The starting design was a 74-residue minibinder modelled against a bacterial NADPH-dependent FMN reductase-like domain-containing protein.

Target sequence: MQVSVVIGNPNPGGRTTRLAEATAKHAVEAIGASDRAVIELIELASVAGRLFSWEDEELAALNQSVANSQLIISACPVYKASYTGLLKAFLDRYGNNGLADTVALPVMMGAAPHHALAVETHFRPLLIELGATVPTRGLYVLESQMDDLDAVVGGFMETAGPLLARAIGI

Starting binder sequence: SHIIKPSVMAQILAAAENKSLTAKQKRKAILQILADANLGGKFKVKPYADGDDKGVEDDDIDDDPVIFRVKSNA

Co-folded model of the target and the binder:
């Protein structure tokens, strides 16, 4: 089972990356795919300077690899009450229904409790527009919750895990 | 910024799903697939054990199924 973790943080290797990795691990365990899953970790910061090069065949191959995934975990910090421009630049490279046949889970981290709906109001509709199936609520994690990440993500997966498994067809 | 092409990822997935291989053999097969695609040394392939994402030596990998994480070194 191919899992793509797409991280739209301009600052690589940070707390958003840790959250996305924990979410992917807990998701794969919750859906019973630990014996056959491959998680590809994609930090978009590493390709940021190439995202507007529309003729870049290596970037097109990356977009296609993500589109081939059974599960996409897409994560970014809250910027301006929304997803990052970096994440949007990568997703803007897809054509109509470019994420059809994928299951996606939007993940956001922020400092403020009043941004908790950013994942539902901005990120989920973007993935749906691209044709992804988003069977769960999005995950919003406060920066203050990072020391309890396994408990927070594990608790989220009690509800989300069965929904992900059903949508993937496991 | 190295990129795993879809055709190479398909080979990695076939190795990861091969029930005849131990976790240690799967990791070695995945590393060889990357080397054959001119990506040798460009990606880390780490097994996730239950619990932490810590460094695991090849000889420390259990025969139980493990999740493989693939990440660019760049």
């Amino acid at each position: 089972m191919q899992v793509s973790v797409v991280i739209g943080n301009p600052n690589p290797g940070g707390r958003t990356t840790r959250l996305a990795e924990a979410t992917a691990k807990h998701a794969v365990e919750a859906i019973g795919a630990s014996d056959r899953a491959v998680i590809e970790l994609i930090e978009l910061a590493s390709v940021a300077g190439r995202l507007f090069s529309w003729e870049d065949e290596e970037l097109a191959a990356l977009n296609q690899s993500v589109a081939n995934s059974q599960l996409i975990i897409s994560a970014c910090p809250v910027y301006k009450a929304s997803y990052t421009g970096l994440l949007k630049a990568f997703l803007d490279r897809y054509g109509n229904n470019g994420l059809a046949d994928t299951v996606a889970l939007p993940v956001m981290m922020g400092a403020a409790p009043h941004h908790a709906l950013a994942v539902e109001t901005h990120f989920r509709p973007l993935l749906i527009e691209l044709g992804a199936t988003v069977p769960t609520r999005g995950l919003y994690v406060l920066e203050s919750q990072m020391d309890d990440l396994d408990a927070v993500v594990g608790g989220f997966m009690e509800t989300a895990g069965p929904l992900l498994a059903r949508a993937i067809g496991i | 910024s190295h990129i795993i092409k879809p055709s190479v990822m398909a080979q990695i997935l076939a190795a990861a799903e091969n029930k005849s291989l131990t976790a240690k053999q799967k990791r070695k097969a995945i590393l060889q697939i990357l080397a054959d695609a001119n990506l040798g040394g460009k990606f880390k392939v780490k097994p996730y054990a239950d619990g932490d994402d810590k460094g695991v030596e090849d000889d420390d990998i259990d025969d139980d199924p493990v999740i493989f994480r693939v990440k660019s070194n760049a």

All structures and binding effects described here are computed estimates, presumably reasonable but never measured.

The binder's second strand lay along a target strand, with Phe68 and Val70 forming backbone hydrogen bonds to target Ala37, Ile39 and Leu41. Binder Ile67 and Tyr48 packed nearby, while Arg69 and Lys71 formed salt bridges with target Glu21 and Glu43, respectively. The binder's first helix covered target Met1, Gln2 and Val38, and its Ile3 and Pro6 rested on the target helix around Ala61.

Binding with P6T and K71L was predicted to hold. Thr6 traded proline's packing on target Ala61 and Gln64 for a hydrogen bond to Asn68. Leu71 still packed on target Leu41 but could not form the salt bridge, suggesting that this charge pair was dispensable or compensated. The parent sequence was retained.

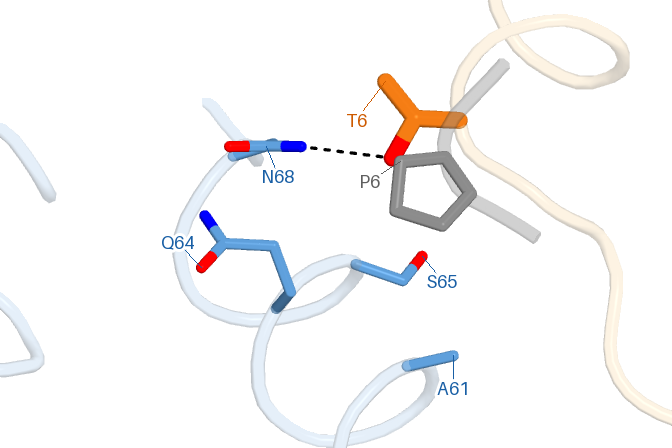
P6T is shown near target Ala61, Gln64 and Asn68, with the old side chain gray, the new one orange and target residues blue. In every panel, a dashed line is a polar contact in that particular model; the discussion ignores those that don't recur across predictions.

Against the parent sequence, the Y48S and K71R mutant likely lost heavily on binding, and it could not be placed reliably. Arginine preserved the charge at position 71, so suspicion fell on removing the ring that had packed on target Lys25 and Ile39, although the mutations were not separated.

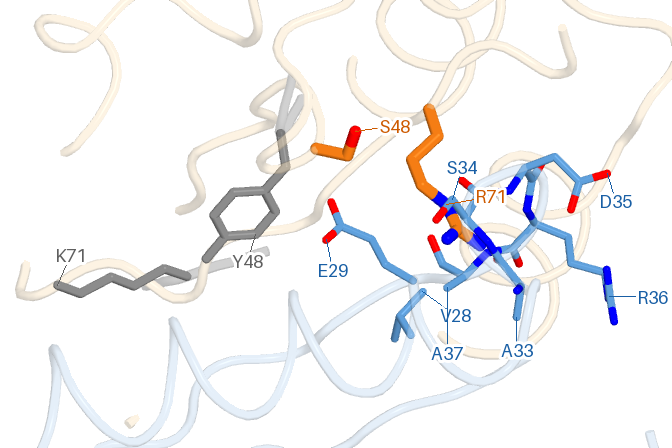
Y48S and K71R are laid onto the parent's pose, with target Val28, Glu29 and Ser34.

Carrying F68Y, the binder was predicted to be far weaker than the parent sequence. Phe68 had bonded to target Ala37 and Ile39 through its backbone, so those contacts did not explain why an added hydroxyl left the pose uncertain.

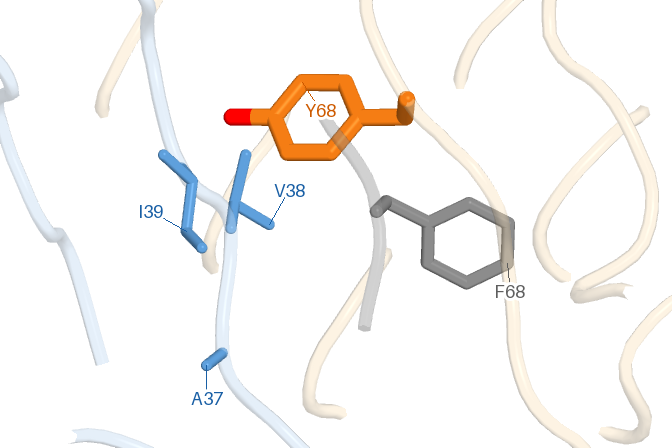
F68Y is laid onto the parent's pose beside target Ala37, Val38 and Ile39.

The P6H and E17K mutant's modelled grip was far looser than before, with no dependable pose. Histidine put a larger ring where Pro6 had met target Ala61 and Gln64, and lysine removed the carboxylate that had accepted a hydrogen bond from the target's Met1 backbone. Either could have been responsible.

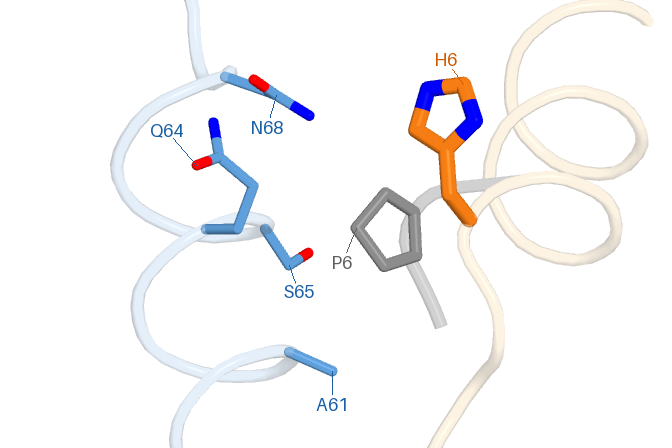
P6H is laid onto the parent's pose near target Ala61 and Gln64.

When F68Y and K71I were made together, predicted recognition continued essentially unaltered, and neither was kept. Tyr68 held the backbone bond to target Ile39 but not to Ala37, while Ile71 packed on target Leu41 without the salt bridge. The contacts did not reveal why tyrosine was tolerated in this company.

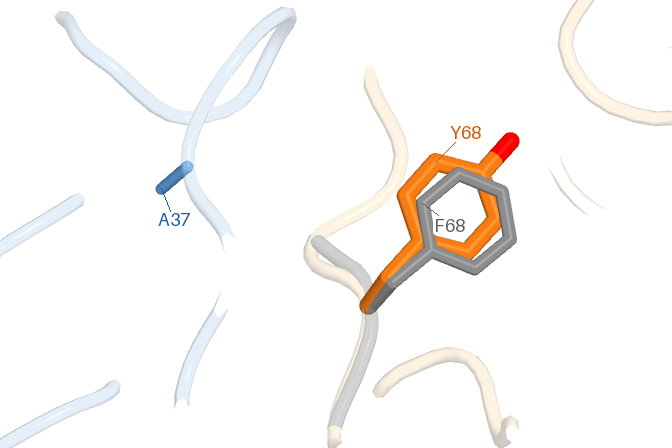
F68Y is shown beside target Ala37.

Binding with L13V and S72R improved in the prediction. In the first helix, the shorter Val13 kept target Met1 and Gln2 but released Val38. On the second strand, Arg72 reached a hydrogen bond with target Ser46, where serine had made no lasting contact. Either change may have outweighed the loss of Ile67's backbone bond to target Ser34 and Lys71's salt bridge. This mutant became the parent sequence.

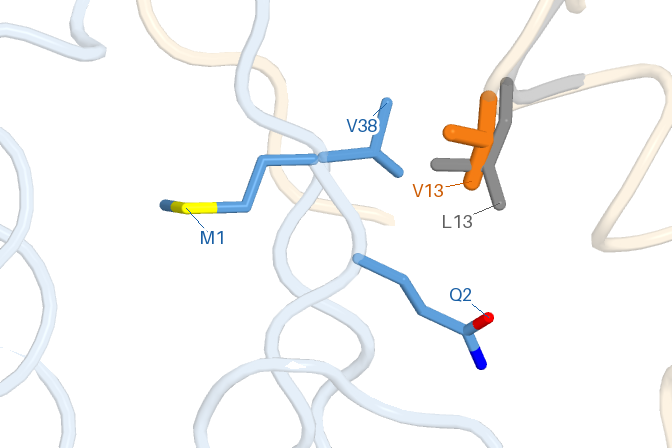
L13V is shown with target Met1, Gln2 and Val38.

Against this new parent, V66F with I67Y likely lost by a wide margin on binding, yielding no trustworthy pose. Val66 had only grazed target Ser34, but Ile67 had nestled among target Lys25, Val28, Ser34 and Ile39. Two aromatic rings may have been too bulky for the entrance to the strand.

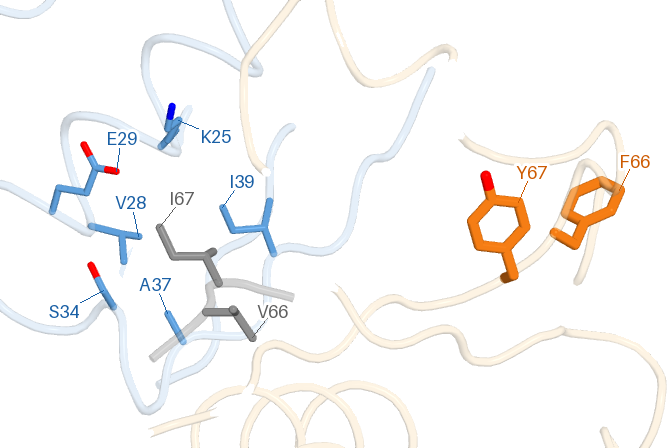
V66F and I67Y are laid onto the parent's pose near target Lys25, Val28, Ser34 and Ile39.

Carrying V66P and F68Y, the binder was expected to be much weaker than the parent sequence, and its placement was uncertain. Proline may have constrained the loop leading into the paired strand, but F68Y had already been damaging alone.

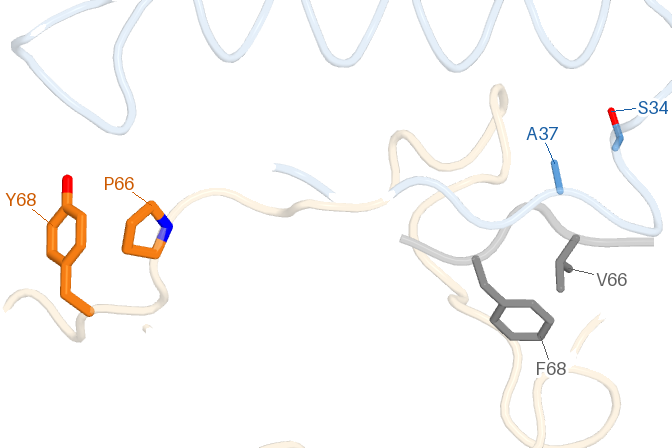
V66P and F68Y are laid onto the parent's pose beside target Ser34 and Ala37.

The D50P and R72M mutant's computed grip was tighter than before. Pro50 brushed target Glu29 and Ser34, where aspartate had made no steady contact, and Met72 gave up the hydrogen bond to target Ser46, against which binder Ser1 now packed. Binder Gly51 and Asp52 gained backbone hydrogen bonds to target Glu29 and Lys25. Proline may have steadied this loop or relieved repulsion from Glu29, though its share was not isolated. Both mutations entered the parent sequence.

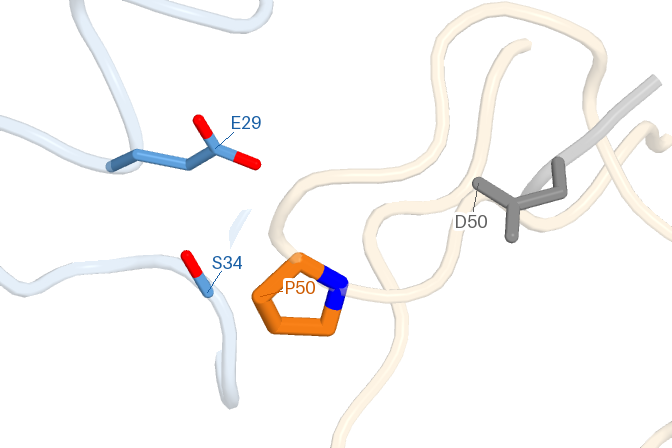
D50P is shown near target Glu29 and Ser34, with the old binder laid onto the new pose.

When V66L was made, predicted recognition deteriorated. Both side chains merely skimmed target Ser34, so the contacts offered no explanation.

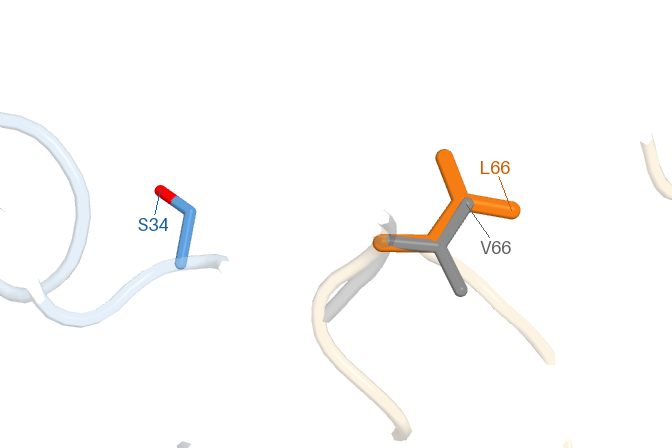
V66L is shown beside target Ser34.

Binding with A16I was predicted to worsen sharply. Alanine had lightly touched target Asp35, Arg36 and Val38, whereas isoleucine packed on Arg36, Ala37 and Val38. However, binder Val13 lost target Met1, and binder Ser1 lost target Ser46. The added bulk may have wedged the first helix out of position.

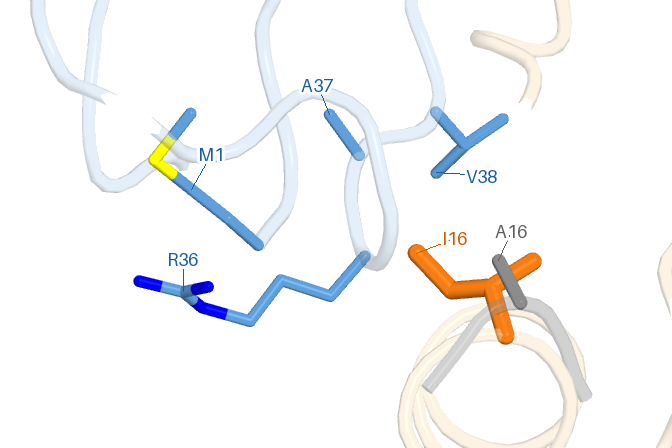
A16I is shown with target Met1, Arg36, Ala37 and Val38.

Against the parent sequence, I12L with D52A likely lost badly on binding. Leu12 scarcely reached target Val38, on which isoleucine had packed, and Ala52 lacked the backbone bond to target Lys25. Binder Val13 regained target Val38, but Ser1 left target Ser46. Poorer helix packing, an altered loop or both could account for the result.

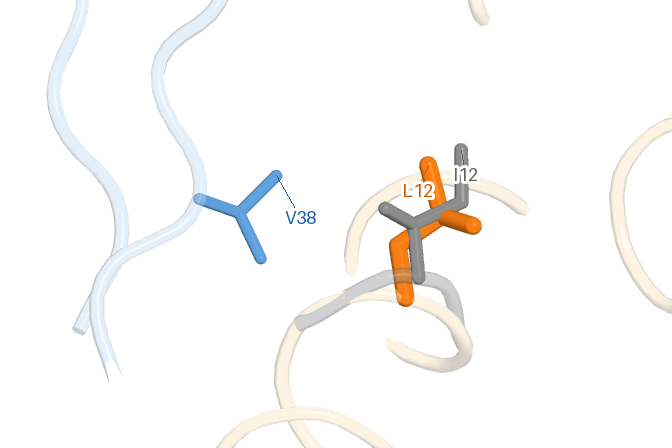
I12L is shown beside target Val38.

Carrying V13A and K71Q, the binder was probably no different in predicted strength from the parent sequence, which was retained. Ala13 largely withdrew from target Met1 and Gln2, while Gln71 still packed on target Leu41. Binder Ala16 settled onto target Val38, perhaps offsetting losses that included Phe68's backbone bond to target Ala37.

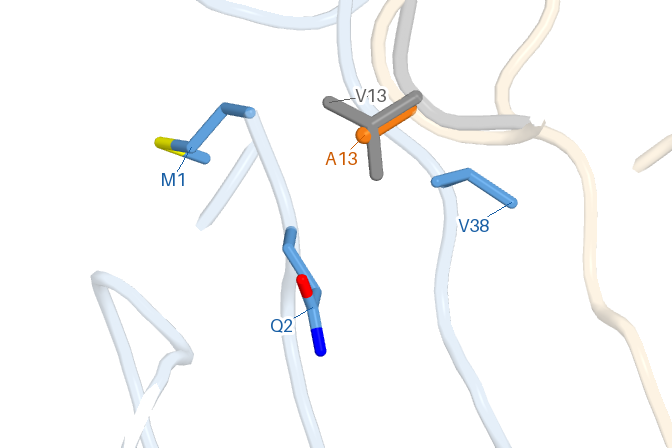
V13A is shown with target Met1, Gln2 and Val38.

The I4V and V70N mutant's modelled grip was far looser than before, and no reliable pose emerged. Ile4 had only grazed target Glu40 and Ser65, whereas Val70 had paired with target Ile39 and Leu41. Asparagine favors strands much less than valine does, making it the likelier, though unproven, cause.

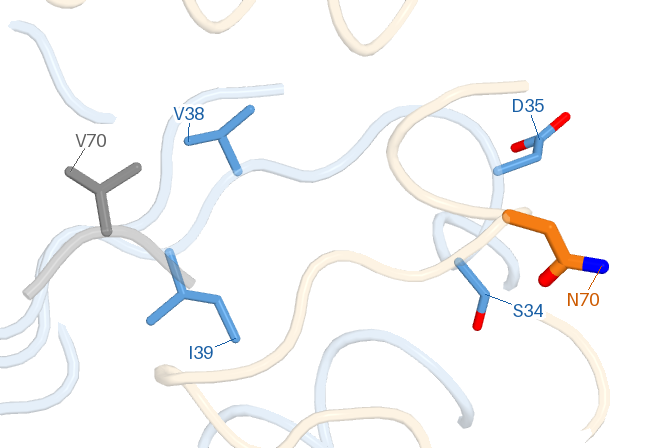
V70N is laid onto the parent's pose, with target Val38 and Ile39.

When P47A was made, predicted recognition improved greatly. Neither residue at this first-strand position touched the target steadily, but neighboring Lys46 gained a salt bridge to target Glu21, and Tyr48 packed on the same glutamate. Binder Val13 also regained target Val38, while Gly51 lost its bond to target Glu29. Removing proline's backbone constraint plausibly let the strand present its side chains better. The mutation joined the parent sequence.

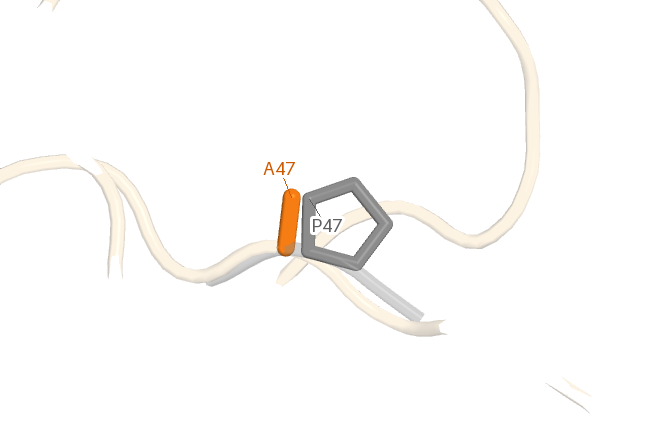
P47A is shown with no target residue close enough to be drawn.

Binding with Y48R worsened greatly in the prediction. Tyrosine had hydrogen-bonded to target Glu21 and packed on both Glu21 and Lys25, whereas arginine found no steady partner. The salt bridges from binder Lys46 to target Glu21 and from binder Asp53 to target Lys25 also disappeared, suggesting that the ring organized this patch.

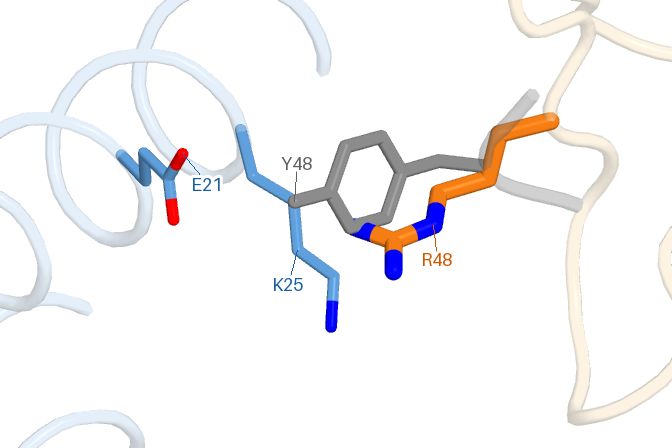
Y48R is shown with target Glu21 and Lys25.

Against the parent sequence, V70I likely tied on binding and was not adopted. Isoleucine, β-branched like valine, preserved the backbone bonds to target Ile39 and Leu41. Added packing on target Val38 and a restored bond from binder Gly51 to target Glu29 brought no clear benefit.

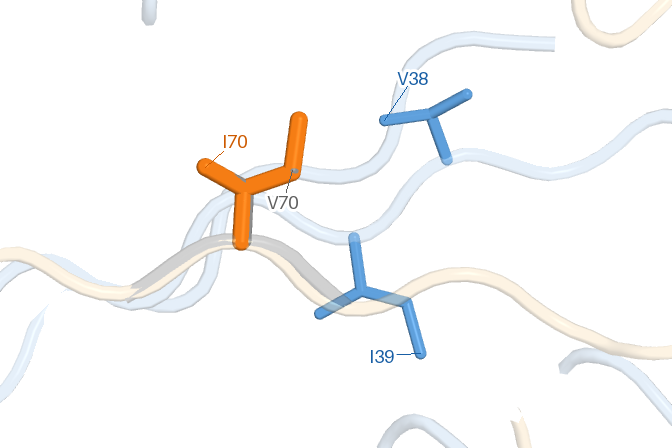
V70I is shown beside target Val38 and Ile39.

The best design overall carried L13V, P47A, D50P and S72M, the last by way of arginine, and was predicted to bind far better than the start.

Final binder sequence: SHIIKPSVMAQIVAAAENKSLTAKQKRKAILQILADANLGGKFKVKAYAPGDDKGVEDDDIDDDPVIFRVKMNA

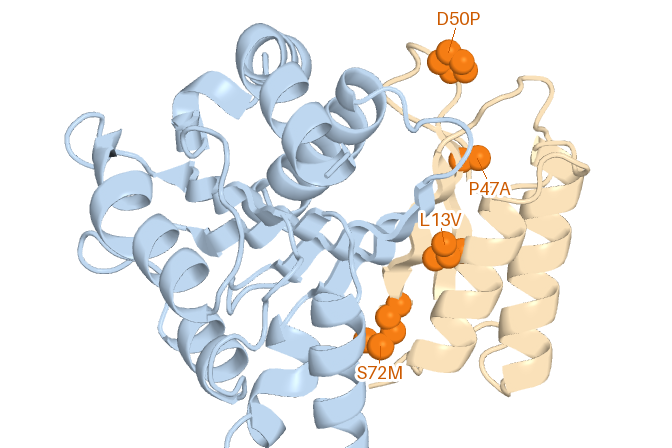
The final complex is shown with the target pale blue, the binder pale orange and side chains that differ from the start as orange spheres.

The predictions favored a binder that paired its backbone with target Ala37, Ile39 and Leu41, using phenylalanine at position 68 and valine or isoleucine at 70, with Ile67 packed alongside. At target Glu21 and Lys25, they favored tyrosine at binder position 48 among the complementary charges of Lys46, Arg69 and Asp53. Alanine was preferred to proline at 47, whereas proline in the loop at 50 did well together with Met72. Over target Val38, the favored helix carried Ile12, a modest side chain at 13 and a small one at 16. Position 71 appeared not to need its charge.

The predictions argued against replacing Tyr48, enlarging Ala16, putting leucine at 66 and, in most settings, putting tyrosine at 68. Paired mutations gave more tentative warnings against aromatic rings at 66 and 67, asparagine at 70, and disturbing Ile12, Glu17 or Asp52.